Client: A lone tryptophan sits amid the helical site on my target, the exodeoxyribonuclease 7 small subunit from Bifidobacteriaceae. What should a minibinder offer that surface?

The target sequence: MTNETTPASSLTDKEREAIAQMPYEEARDQLIQAVQALEAGGLNLDQSMRQWELGEALAKRAQSLLSEVRDKLDAAQAEQATAANTAGTQDNLA

The starting binder, 91 residues long: SSATRAYLRGISVPEAIRVLLRHQIRGFFAEAEEILEESDDPEIRRQVREALAEVRAKLRAGDASDTELLAFIGPSLRRLIRLRRRLRARQ

Here is the predicted structure of the unmutated complex.
Amino acid sequence: MTNETTPASSLTDKEREAIAQMPYEEARDQLIQAVQALEAGGLNLDQSMRQWELGEALAKRAQSLLSEVRDKLDAAQAEQATAANTAGTQDNLA
Amino acid sequence: SSATRAYLRGISVPEAIRVLLRHQIRGFFAEAEEILEESDDPEIRRQVREALAEVRAKLRAGDASDTELLAFIGPSLRRLIRLRRRLRARQ
């Protein structure tokens, strides 16, 4: 009978590196898979902690990518609003 | 279940984060209670009680987004898991 010690639920360095390089759609899909595993139930504590750690890392990656796009869009809109505002609002400052 | 699987295929990232957060909150309180039942060490009990107070205060304030709560609760849950592993290793 094979006696095998289950390793800790921490993410490996390879897993962290892979997630750090993931495009948005892949991070989203893998986040959903981690959530699905948690929702299905039947996981022991170590298995649940692994899914939770994966899900957290994937969520951070997905949100970081969304935040980057939002920041670029907000900056572009602020430049347009500032240009329009300067042209239109200087008349009645007092 | 197959109904759960079909529902999750269509969810967005914000919806997935809400589900993950719900599991984190449940896990956090479950881990805190397990540690308090397993340990009489005053320092461990103090750390758990402080983490409980911080998370309860954050949830009751009600002013954090799901993303902010995820970032706040994750480190606290990770600390509790490390504490529990140390308790298990000593026994």

Consultant: That tryptophan is the target's W52. The site also has nonpolar residues such as L31, I32 and M49, and acidic ones such as E39, E53 and E56. The binder meets it mainly with helices 2 and 4. Every structure and outcome here is computed rather than measured.

Client: With the start as the running best, what does V13A do in the binder's helix 2?

Consultant: Predicted affinity decreases. The valine nestles among the target's Y24, R28 and A62, whereas alanine reaches only Y24. Small gains elsewhere, including the binder's P14 meeting the target's L66, apparently cannot replace the branched side chain that filled this spot.

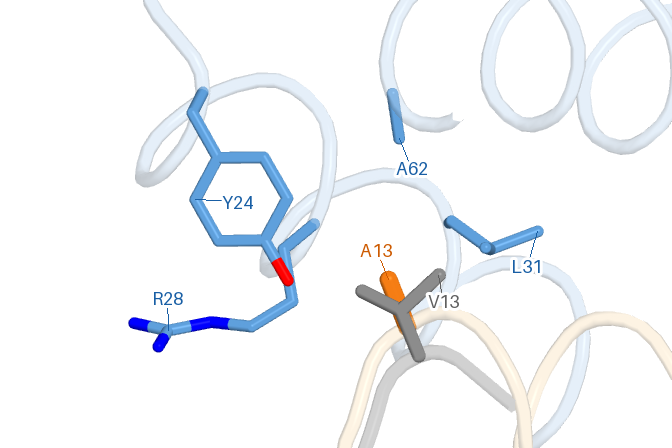
V13A beside the target's Y24, R28, L31 and A62, with the old side chain gray, the new one orange and target residues blue. These views use one predicted model apiece and draw its polar contacts as dashes; a bond that most other predictions lack is treated as absent in the text.

Client: And H23V, further along that helix?

Consultant: This design is predicted to bind worse. Histidine rests against the target's L38, and valine touches both L38 and E39, so the contacts alone don't explain it. Possibly a polar ring makes a better neighbor for that acid than valine does.

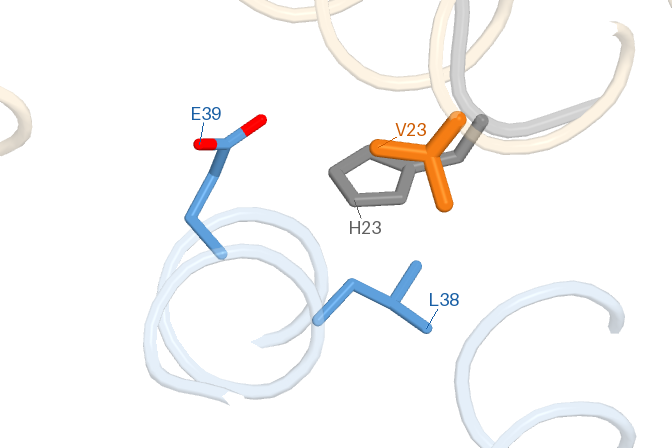
H23V with the target's L38 and E39.

Client: What about G74E, in helix 4?

Consultant: It is expected to hurt. Glycine only grazes the target's W52 and E56, while glutamate presses against E56 and brings negative charges together. Repulsion is the likely cost.

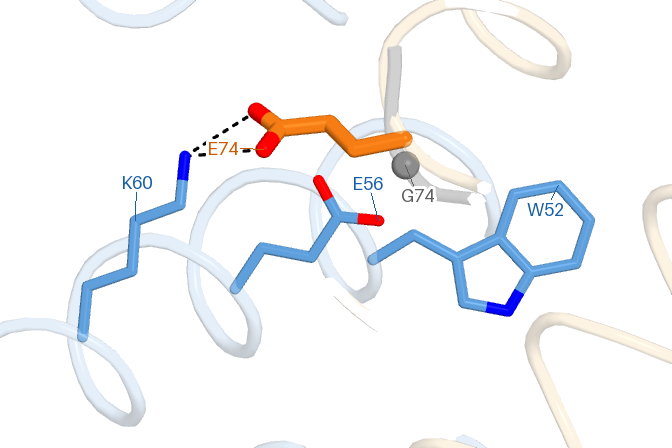
G74E near the target's W52, E56 and K60.

Client: How does I81L fare on the same helix?

Consultant: Predicted affinity is about the same. Isoleucine contacts the target's M49, and leucine extends that to L45 and W52. Either nonpolar shape seems adequate, so the start remains the running best.

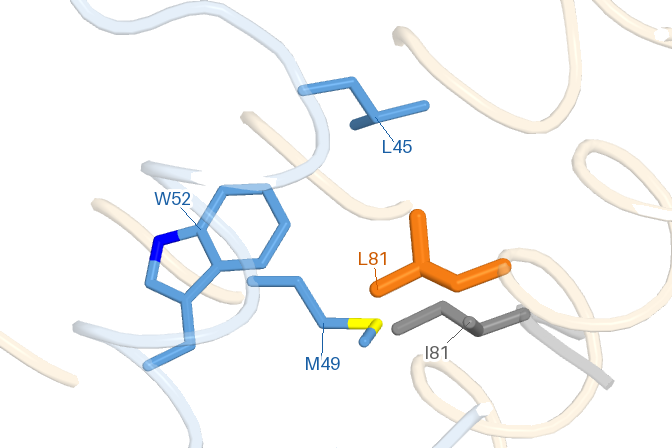
I81L with the target's L45, M49 and W52.

Client: Back in helix 2, what happens with A16L?

Consultant: The modelled interaction gets stronger. Alanine touches the target's L31, and leucine spans both L31 and I32. The longer side chain probably shields more of this greasy patch from water. A16L is carried forward in the new running best.

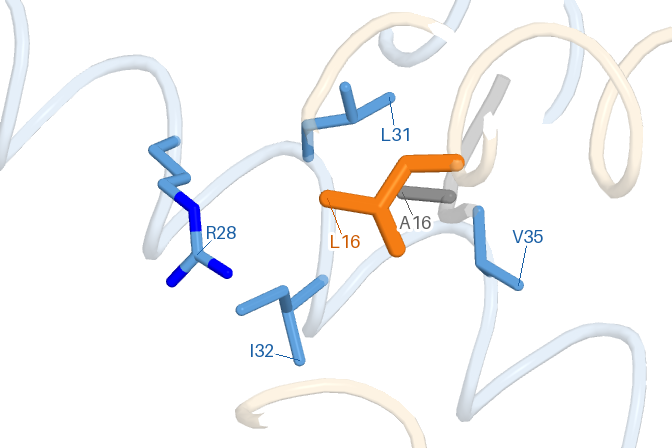
A16L facing the target's R28, L31, I32 and V35.

Client: And adding I17F next door?

Consultant: That design is less likely to bind, by the model. Phenylalanine meets the same target residues as isoleucine, A59 and Q63, and the binder's R9 picks up the target's I32. No lost contact accounts for the result, though the rigid ring may fit less comfortably.

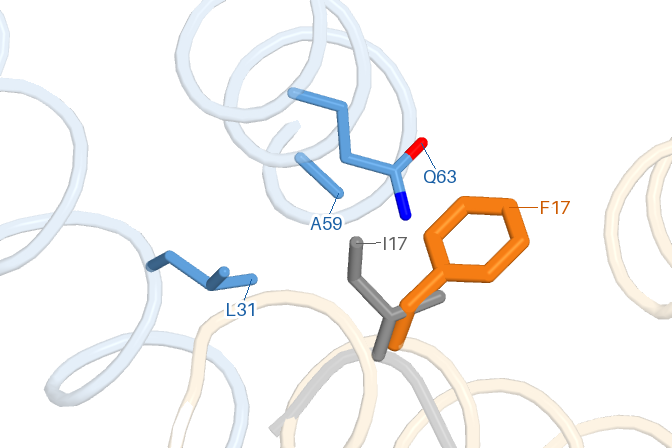
I17F with the target's L31, A59 and Q63.

Client: What does R78Q do in helix 4?

Consultant: The prediction hardly moves. In the running best, arginine lies against the target's M49 and forms a salt bridge with E53. Glutamine keeps the M49 contact and hydrogen bonds to E53, which suggests the positive charge is dispensable. The edit is not kept.

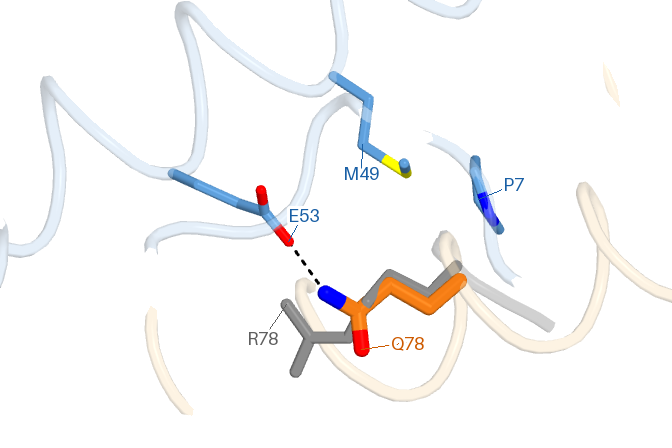
R78Q with the target's M49 and E53.

Client: How about P14E, early in helix 2?

Consultant: It makes little difference to predicted binding. Proline just brushes the target's Q63, and glutamate finds no lasting partner. The binder's L16 gains contact with the target's R28, but position 14 itself looks peripheral, and proline stays.

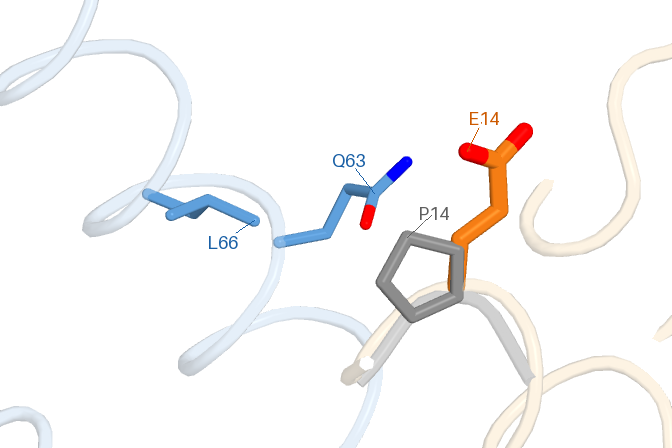
P14E near the target's Q63 and L66.

Client: And R78K?

Consultant: The modelled interaction holds level. Like arginine, lysine touches the target's M49 and pairs with the charge of E53, also leaning against that residue. Taken with glutamine, this suggests several long polar side chains can serve here. Arginine is retained.

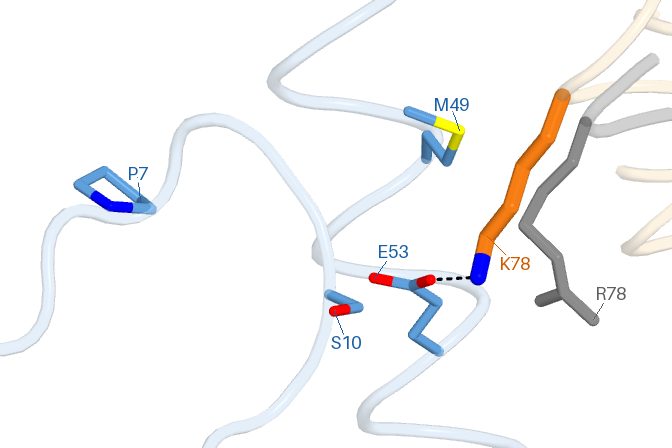
R78K beside the target's M49 and E53.

Client: Over in helix 1, what comes of R9M?

Consultant: Predicted affinity is essentially unchanged, so the edit is left out. The backbone hydrogen bond to the target's R28 survives the swap. Methionine adds contact with the target's I32, and the binder's L20 meets the target's W52, with no evident benefit.

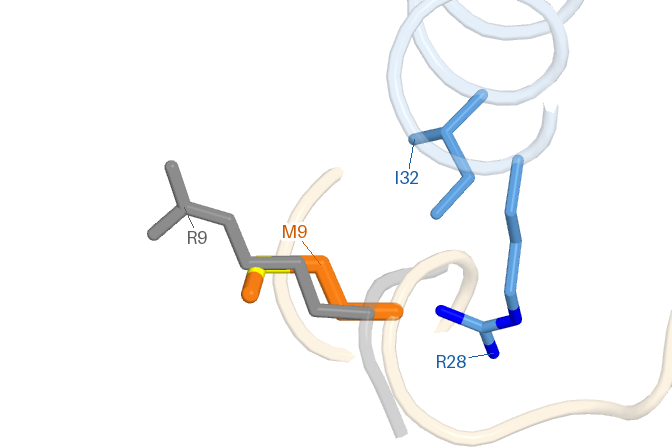
R9M with the target's R28 and I32.

Client: What about L70Y in helix 4?

Consultant: The modelled interaction gets weaker. Leucine sits against the target's E56. Tyrosine keeps that contact, reaches W52 and hydrogen bonds to its backbone. Those additions don't explain a decline; perhaps accommodating the bulky ring costs more than they return.

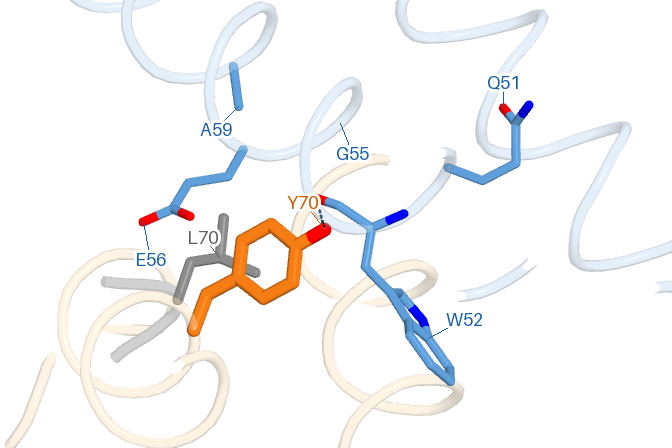
L70Y among the target's Q51, W52, G55, E56 and A59.

Client: And a tyrosine in helix 1, R9Y?

Consultant: It is expected neither to help nor to hurt. As with methionine, the backbone bond to the target's R28 persists and a contact with I32 appears. A bond made through the backbone may care little about the side chain. The running best stands.

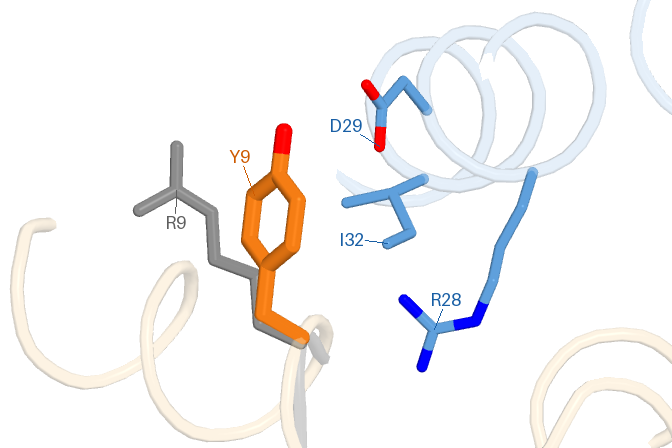
R9Y with the target's R28, D29 and I32.

Client: How does L77Y do in helix 4?

Consultant: This design is predicted to bind about as well as the running best. Leucine contacts the target's W52, while tyrosine gives that up and only skims L45. That particular contact with the tryptophan seems to contribute little. Leucine remains.

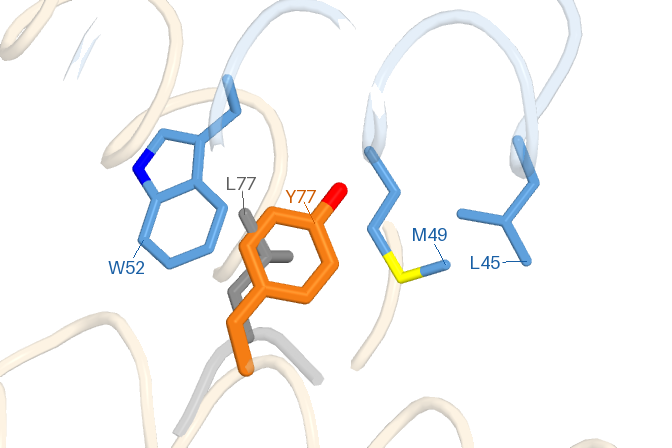
L77Y near the target's L45, M49 and W52.

Client: What happens with L70A?

Consultant: Predicted affinity drops. Alanine scarcely reaches the target's E56, where leucine made firm contact. Elsewhere the binder's V13 loses the target's L66, although its V19 and L20 gain the target's E39 and W52, respectively. Since tyrosine also fares worse, position 70 appears to suit a medium-sized nonpolar side chain.

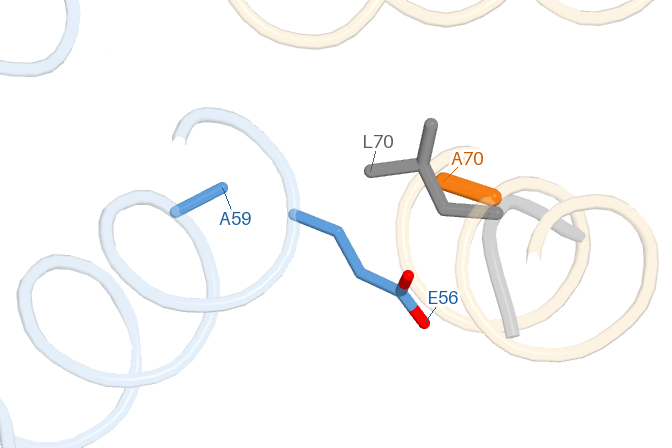
L70A with the target's E56 and A59.

Client: And Q24G, in the middle of helix 2?

Consultant: The design is predicted to bind better. Glutamine and glycine both make only glancing contact with the target's W52, but the surroundings change. The binder's L20 now lies against that tryptophan and makes a backbone hydrogen bond to it, while the binder's L77 lets go of it. The binder's V19 also meets the target's E39. Glycine usually costs helix stability, but removing the side chain may let this helix settle around the ring. Q24G joins A16L in the running best.

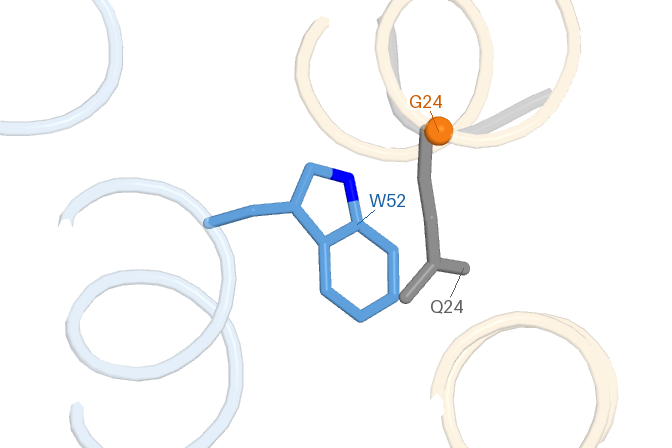
Q24G opposite the target's W52.

Client: What does G27M do, a turn further on?

Consultant: Predicted affinity increases. Glycine has no consistent contact, whereas methionine reaches the target's S48, M49 and W52. Its flexible, nonpolar chain plausibly fills empty space beside the tryptophan. G27M is carried forward too.

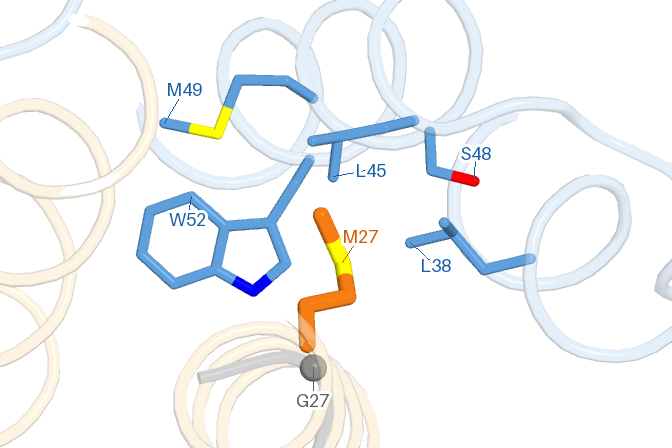
G27M among the target's L38, L45, S48, M49 and W52.

Client: And R9W on that background?

Consultant: By the model, it is about equally likely to bind. Here arginine has both the backbone bond to the target's R28 and contact with I32. Tryptophan holds neither, while the binder's L16 gains the target's V35. Even that bond seems expendable, and the edit is not adopted.

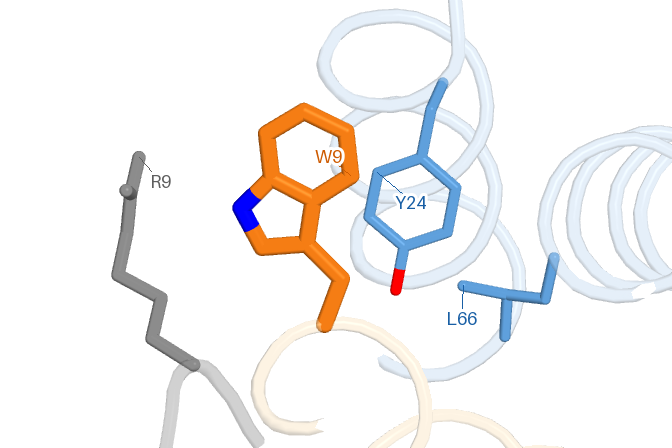
R9W, with the old binder laid onto the new pose and the target's Y24 and L66 drawn.

Client: Which design comes out best overall?

Consultant: The one carrying A16L+Q24G+G27M. It is predicted to bind far better than the start, and its interface is modelled with confidence.

Its sequence: SSATRAYLRGISVPELIRVLLRHGIRMFFAEAEEILEESDDPEIRRQVREALAEVRAKLRAGDASDTELLAFIGPSLRRLIRLRRRLRARQ

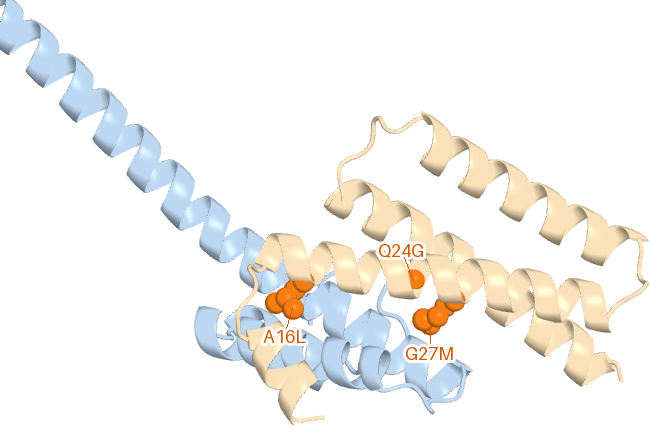
The whole final complex, with the target pale blue, the binder pale orange and the side chains that differ from the start as orange spheres.

Client: So what does this target want from a binder?

Consultant: The predictions favor a largely nonpolar face on binder helix 2, sized position by position. That means valine over alanine at 13, leucine at 16 against the target's L31 and I32, and isoleucine over phenylalanine at 17. Around the target's W52, they favor glycine at binder position 24, flanked by L20 and M27. Helix 4 supports that face with leucine at 70 and either isoleucine or leucine at 81.

In the best model, polar binder residues meet the target's acids: R22 and H23 face E39, R78 faces E53, and R85 faces D46. Histidine is preferred to valine at 23, while 78 also accepts lysine or glutamine. No edit tests 22 or 85. Binder positions 9, 14 and 77 tolerate the replacements tried.

The predictions argue against an acid at binder position 74 beside the target's E56, against trimming 13 or 70 to alanine, and against the aromatic rings tried at 17 and 70. They favor leaving room for the target's tryptophan while filling the nonpolar space next to it.